Q: What is the target, and what is the starting design?

A: The target is a hemerythrin domain-containing protein from Streptomycetaceae, possibly a single domain of it, and the binder is a nanobody of 119 residues. All structures and binding effects described here are computed, and none is measured.

Target: MPASSPIDLIDTLTEQHERIRELLAEVESTDDAARQDALDELGDLLVLHETGEGYLTAPDAGSSSAEAADLARRLTALDAAGPDFAAGFARFAADVRAHAEREEREEFPAARAAHSPDELHEMGNRLLKAERGTLSG

Starting design: QVQLVESGGGLVQAGGSLRLSCTASGRGFSFSDMAWFRQAPGKEREFLATVFVYVPYTYYMDSVKGRFTISRDKGKNTVYLQMDSLKPEDTAVYYCTATLIRDPGKVYWGQGTQVTVSS

Predicted structure:
């Protein structure tokens, strides 16, 4: 990318949490075509988001891949046309919200203490590159 | 499946402004980025600016930096190009593009909208 940089990784992940919460609420509040669009966006965003979280927690990217695979599997296991979707999704949504809240309370402050601003900006640039469609690597 | 429709083009005097819009339609997609290009008569298509959706970042070519602003509606499939201080050399067909997160090798293009800047 040229000389410009995005905001740091933690600010980026926090902004993504805001969008994730909006999508969770949209899925919970509608049962038409807009629900399926929200589910599709949520799935794509969670994969990108988990990739970014992986930059903070380990030099090995394996934990990020396992978390993304688990989220994808849980979303796939929810049958949007099935009679149990609302209850299954509510459980999933509660888990996603709890995860985001824990990160904002504990993990993100710890990560800011553990990384320089330049490191966090470099990680933000790395996630930007992944957003351009290098996730399937 | 994904269709992009530009609007907002027209005739404007040099020094004037226009705001272009591009709306994506279709289902089952999430964009990684949206961008604007232009093509003047007899010239190659020229990249102008891009905005990323989930990592907040914009980029501009030097030829338009400071005069053009790319933006998008939060949570919507619409991107804008605000064009200020227009010059006759900005006369071109303007195209929007989008790239999907899950299909990075596929760039979707609109049909274009004409911008004409008179001296």
């Amino acid at each position: 990318m040229p000389a410009s940089s995005p905001i740091d990784l933690i600010d980026t992940l926090t902004e993504q949490h805001e969008r994730i919460r909006e999508l969770l609420a949209e899925v919970e509040s509608t049962d038409d075509a807009a629900r399926q669009d929200a589910l599709d966006e949520l799935g794509d965003l969670l994969v990108l988001h988990e990739t970014g979280e992986g930059y903070l927690t380990a030099p090995d990217a394996g934990s990020s891949s396992a978390e993304a695979a688990d989220l994808a599997r849980r979303l796939t296991a929810l049958d949007a046309a099935g009679p149990d979707f609302a209850a299954g999704f509510a459980r999933f949504a509660a888990d996603v919200r709890a995860h985001a809240e824990r990160e904002e309370r504990e993990e993100f402050p710890a990560a800011r203490a553990a990384h320089s601003p330049d490191e966090l900006h470099e990680m933000g640039n790395r996630l930007l590159k992944a957003e351009r469609g290098t996730l399937s690597g | 499946q994904v269709q992009l429709v530009e609007s907002g083009g027209g005739l404007v005097q040099a020094g004037g402004s226009l705001r272009l819009s591009c709306t994506a339609s279709g289902r089952g997609f999430s964009f990684s980025d949206m961008a604007w290009f232009r093509q003047a008569p007899g010239k190659e298509r020229e990249f102008l600016a891009t905005v990323f959706v989930y990592v907040p970042y914009t980029y501009y070519m030097d030829s338009v930096k400071g005069r053009f602003t790319i933006s998008r509606d939060k949570g919507k499939n619409t991107v804008y190009l605000q064009m200020d201080s227009l010059k006759p050399e900005d006369t071109a067909v303007y195209y929007c593009t989008a790239t999907l997160i899950r299909d990075p090798g596929k760039v979707y293009w609109g049909q274009g909208t004409q911008v004409t800047v008179s001296s």

Q: How does the nanobody sit?

A: Numbering runs sequentially along each chain, not by an antibody scheme. The nanobody's CDR2 loop lies across the target's helices, with Y54 against target E41, L45, L48 and E131, and V55 against T12, L127, L128 and E131. Binder P56, Y57 and Y59 meet the target's N-terminal loop. On either side, R27 in CDR1 and R102 in CDR3 form salt bridges with target D37 and D44, respectively.

Q: The first candidate is F52->I, in CDR2. What happens?

A: It is predicted to be neutral. Binder F52 rests on target L128 and R132, and isoleucine keeps both while adding E131. Nearby, binder S32 gains a hydrogen bond to target E131, and binder D33 a salt bridge with target R132. The aromatic ring appears dispensable, but the new contacts bring no clear advantage, so the start remains the working design.

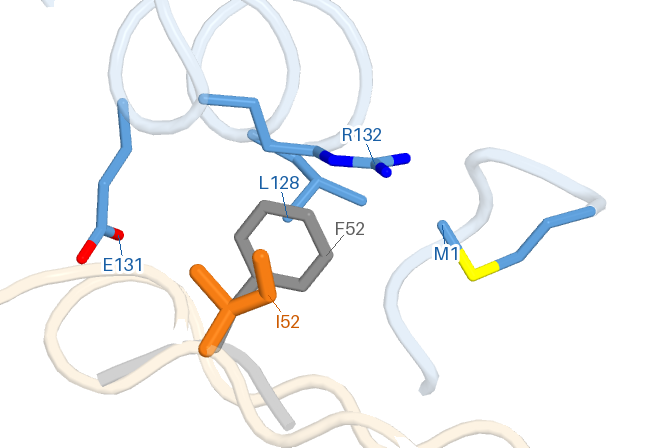
F52->I near target L128, E131 and R132, with the old side chain gray, the new one orange and target residues blue. These views use one predicted model apiece and draw its polar contacts as dashes; the discussion ignores those that don't recur across predictions.

Q: What about S32->Y, in CDR1?

A: This is predicted to impair binding severely. The small serine sits against target E131, and with tyrosine the nanobody has no reliable placement. A bulky ring probably lacks room there. The serine stays.

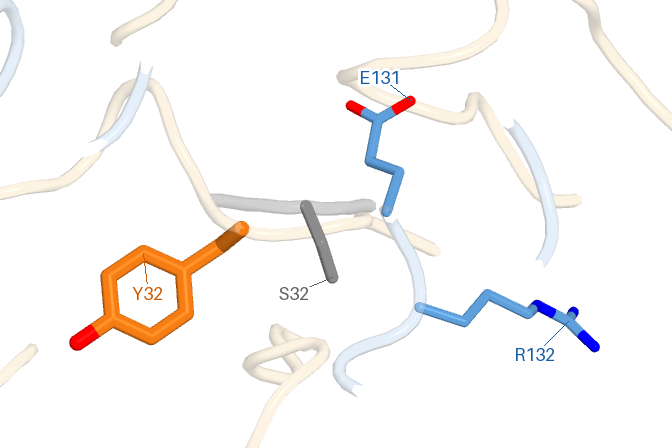
S32->Y beside target E131 and R132, with the candidate laid onto the working design's pose.

Q: And V53->A with Y57->L, both in CDR2?

A: The pair is predicted to be strongly deleterious and is dropped. Binder V53 only grazes target E131, whereas Y57 covers target S4, S5, P6 and L128. No dependable pose emerges afterward. Losing the broad tyrosine ring is a plausible cause, but the valine could also support the loop's shape, and the two effects cannot be separated.

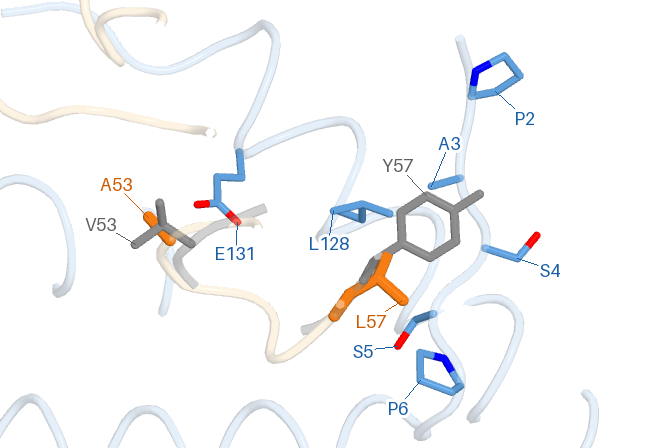
Y57->L and V53->A, with target P2 through P6, L128 and E131.

Q: What does R102->T do in CDR3?

A: Predicted binding is impaired. The arginine forms a salt bridge with target D44, while the short, uncharged threonine merely brushes D44 and S136. A new backbone hydrogen bond from binder G28 to target D37 apparently does not make up for the lost charge pair. R102 is retained.

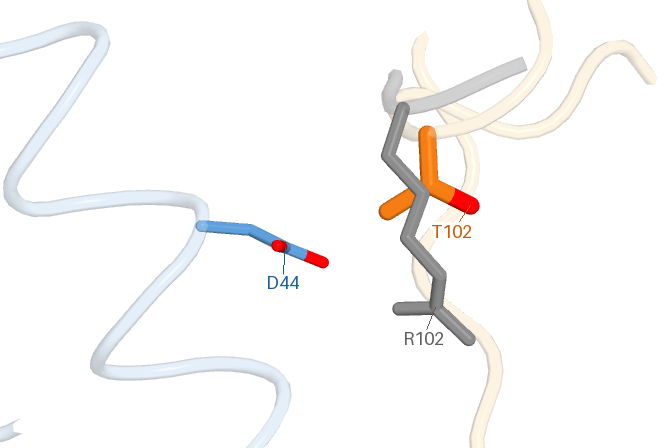
R102->T next to target D44.

Q: How do F52->V in CDR2 and I101->L in CDR3 fare together?

A: They are predicted to improve binding greatly, and this candidate becomes the working design. The pose shifts. Binder V52 touches target E131 as well as the L128 and R132 that phenylalanine reached. At binder position 101, isoleucine lay against target D44 and L135, and leucine now lies against D44, L48 and E131. Binder S32 gains a hydrogen bond to target E131, and binder D33 both packs against target R132 and forms a salt bridge with it.

That hydrogen bond and salt bridge also appear with the neutral F52->I, so they are unlikely to be the whole explanation. The reshaped hydrophobic side chains may let the loops settle more snugly, but neither mutation can be credited alone.

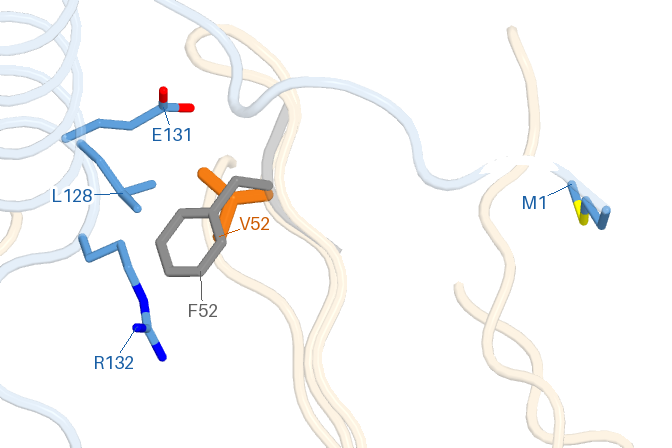
F52->V with target M1, L128, E131 and R132.

Q: What comes of V55->I, in CDR2?

A: The mutation is predicted to be deleterious. The valine nestles against target T12, L127 and L128, and its backbone hydrogen-bonds to E131. Isoleucine keeps that packing and touches E131, but loses the hydrogen bond. Binder V52 and Y54 also lose their packing against target E131, and Y54 its backbone bond to it. One extra carbon seems enough to nudge the loop off this helix, so valine stays.

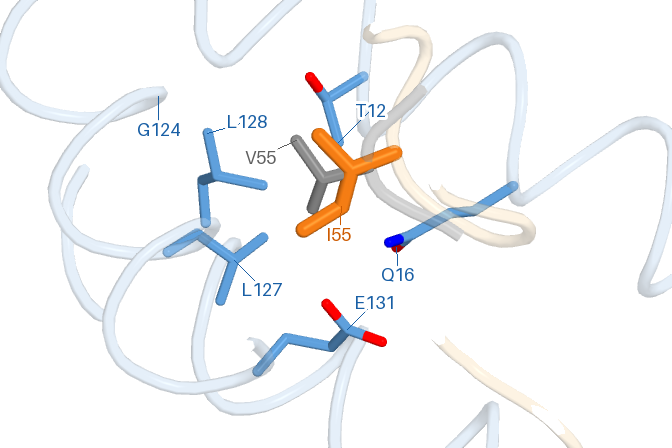
V55->I among target T12, Q16, G124, L127, L128 and E131.

Q: Next is G28->Q in CDR1 with Y54->L in CDR2. What is the result?

A: A large loss of binding is predicted, and the pair is set aside. Binder G28 hardly meets target D40. Binder Y54 does much more, packing against target E41, L45 and E131, hydrogen-bonding to E41, and making backbone hydrogen bonds to Q16 and E131. The candidate has no trustworthy pose. Leucine lacks both the ring and the hydroxyl, though replacing a flexible glycine may contribute too.

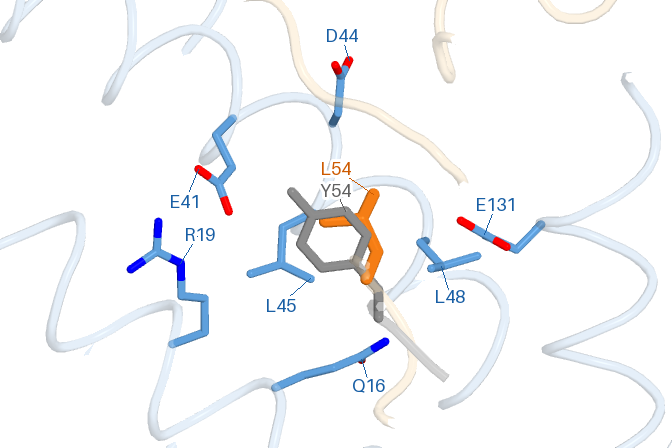
Y54->L with target Q16, R19, E41, D44, L45, L48 and E131.

Q: And S30->A, in CDR1?

A: It is predicted to be beneficial and joins the working design. The serine touches and hydrogen-bonds to target D44, whereas alanine rests against target E41. Binder P56 also regains a contact with target I7 that it had at the start. Burying a hydroxyl means stripping away its water, so the serine's bond may have been worth little, and alanine may allow a slightly different seating.

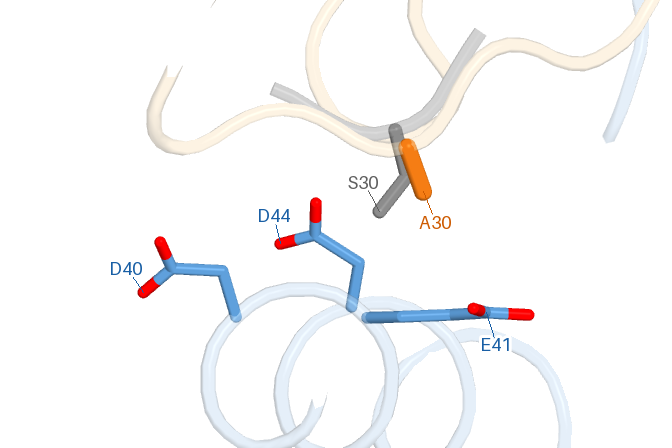
S30->A near target D40, E41 and D44.

Q: What about Y54->R on its own?

A: This is predicted to be highly deleterious. The tyrosine's contacts with target Q16, E41, L45 and E131 give way to an uncertain pose. Arginine might seem suited to the two glutamates, but the site is partly hydrophobic, and a flexible, charged chain probably cannot fill it as the ring does. The working design is unchanged.

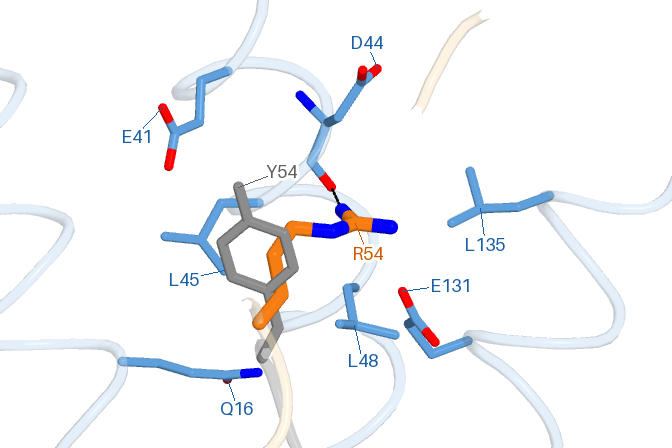
Y54->R with target Q16, E41, D44, L45, L48, E131 and L135.

Q: What happens when S32->Y is combined with D33->N in CDR1?

A: Together they are predicted to impair binding sharply, and neither is kept. In the working design, S32 hydrogen-bonds to target E131 and D33 forms a salt bridge with target R132. The candidate cannot be placed with confidence. Asparagine removes the charge needed for that bridge, but S32->Y was already very damaging in the starting design, so the cost of D33->N is unknown.

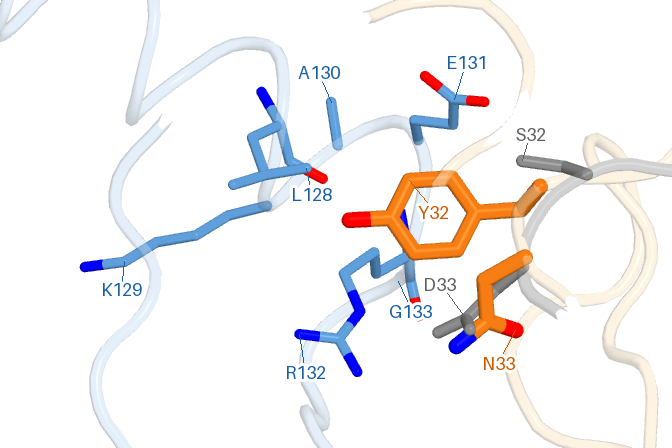
D33->N and S32->Y beside target L128 through G133, with the candidate laid onto the working design's pose.

Q: And A30->N in CDR1 with Y54->T in CDR2?

A: The prediction is again a severe impairment, so the pair is discarded. Binder A30 and Y54 both lean on target E41, and no convincing pose remains once they change. Threonine has a hydroxyl but is probably too short to span target E41, L45 and E131. The larger asparagine may add its own cost.

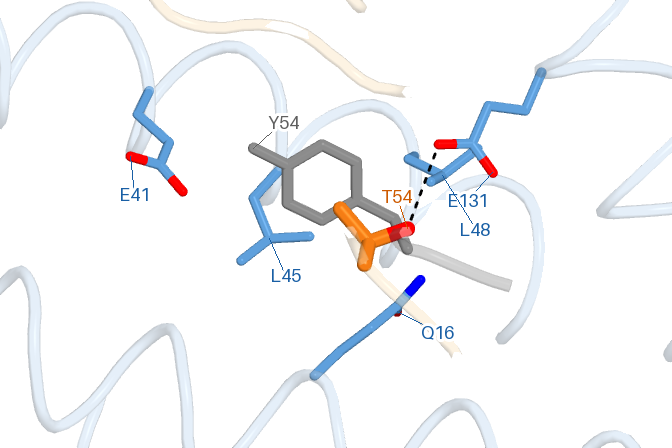
Y54->T with target Q16, E41, L45, L48 and E131.

Q: How does R27->Y in CDR1 do with Y54->Q in CDR2?

A: This combination is predicted to be very deleterious and is not carried forward. It removes the binder's salt bridge to target D37 along with the ring that lies on target E41, L45 and E131, leaving the pose unresolved. Glutamine can hydrogen-bond but offers no broad, flat surface. Either mutation, or both, could be responsible.

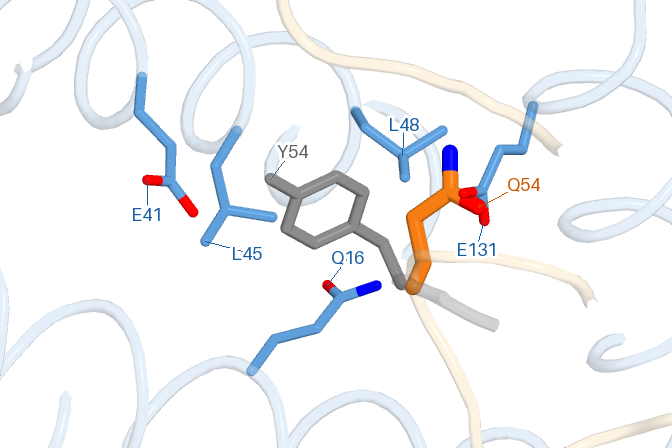
Y54->Q with target Q16, E41, L45, L48 and E131, the candidate laid onto the working design's pose.

Q: What does V107->K do in CDR3?

A: It is predicted to improve binding, and the working design takes it on. Neither the valine nor the lysine makes a lasting contact with the target, so contacts do not explain the gain. A positive charge might complement the acidic target from a distance, or affect the loop's shape, but both ideas are conjecture.

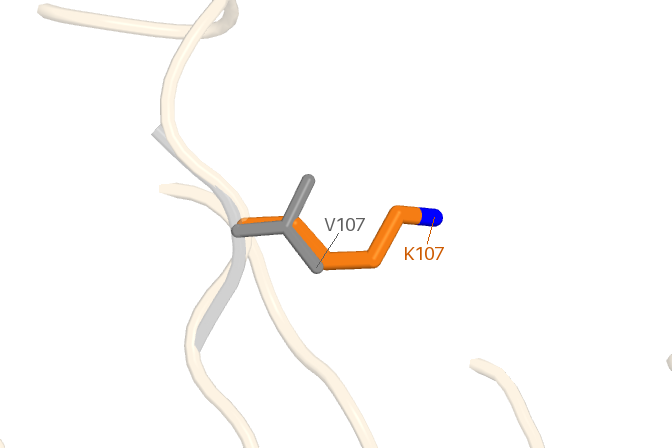
V107->K, with no target residue close enough to be drawn.

Q: What about Y57->H in CDR2 with R102->G in CDR3?

A: Binding is predicted to be heavily impaired, and both are rejected. Binder Y57 now hydrogen-bonds to the backbone of target P2 and packs against A3, S4 and L128, while binder R102 pairs with target D44. With both replaced, no reliable pose is found. Losing the salt bridge fits the earlier R102->T result, but the histidine's share is unclear.

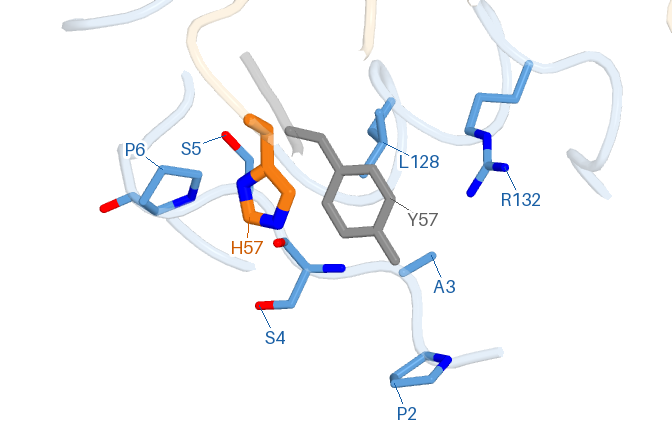
Y57->H near target P2 through P6, L128 and R132, with the candidate laid onto the working design's pose.

Q: And Y54->H on its own?

A: It is predicted to be strongly deleterious, so tyrosine stays. Histidine preserves the backbone hydrogen bonds to target Q16 and E131, still packs against L45 and E131, and adds L48. However, it loses both the hydrogen bond and the packing with target E41. This suggests that a ring is not enough, and that tyrosine's reach and hydroxyl matter.

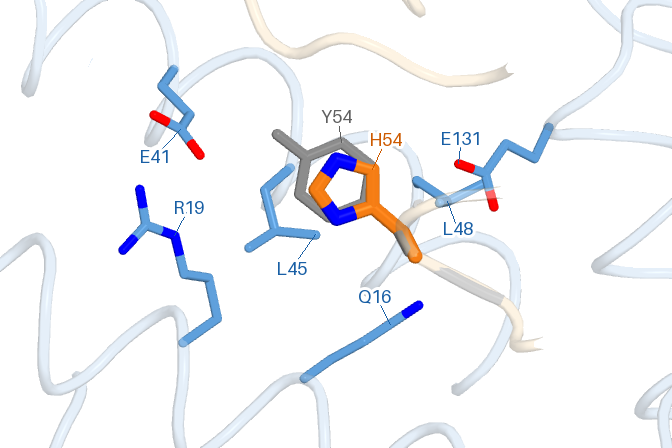
Y54->H with target Q16, R19, E41, L45, L48 and E131.

Q: Which design comes out best overall?

A: The one carrying S30->A, F52->V, I101->L and V107->K, which is predicted to bind far better than the start, with a confidently modelled interface.

Final design: QVQLVESGGGLVQAGGSLRLSCTASGRGFAFSDMAWFRQAPGKEREFLATVVVYVPYTYYMDSVKGRFTISRDKGKNTVYLQMDSLKPEDTAVYYCTATLLRDPGKKYWGQGTQVTVSS

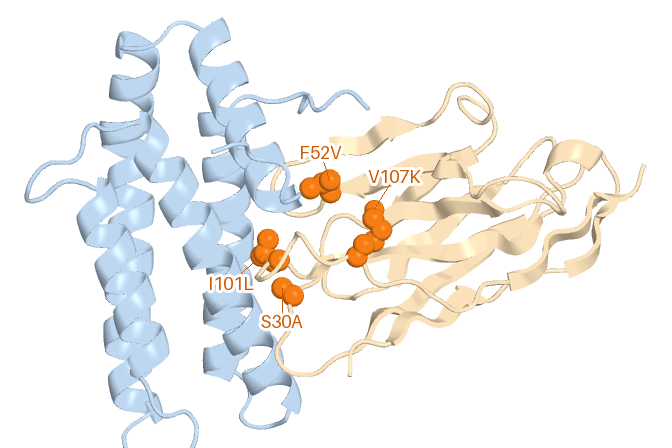
The final complex, with the target pale blue, the binder pale orange and the side chains that differ from the start as orange spheres.

Q: What does this target want from a binder?

A: The predictions favor a closely fitted CDR2. Tyrosine at binder position 54 spans target E41, L45 and E131, and every candidate that replaces it fares much worse. Valine suits position 55, against target T12, L127 and L128. Y57 covers the target's N-terminal loop, though it is only ever changed alongside another residue.

Around that core, the predictions favor small side chains at binder positions 30 and 32, V52 together with L101, and arginine at 102 to pair with target D44. Binder D33 complements target R132, and lysine is favored at 107 without a direct contact. They argue against adding bulk at 32 or 55, removing the long, charged side chain at 102, or trading Y54 for a charged or smaller residue.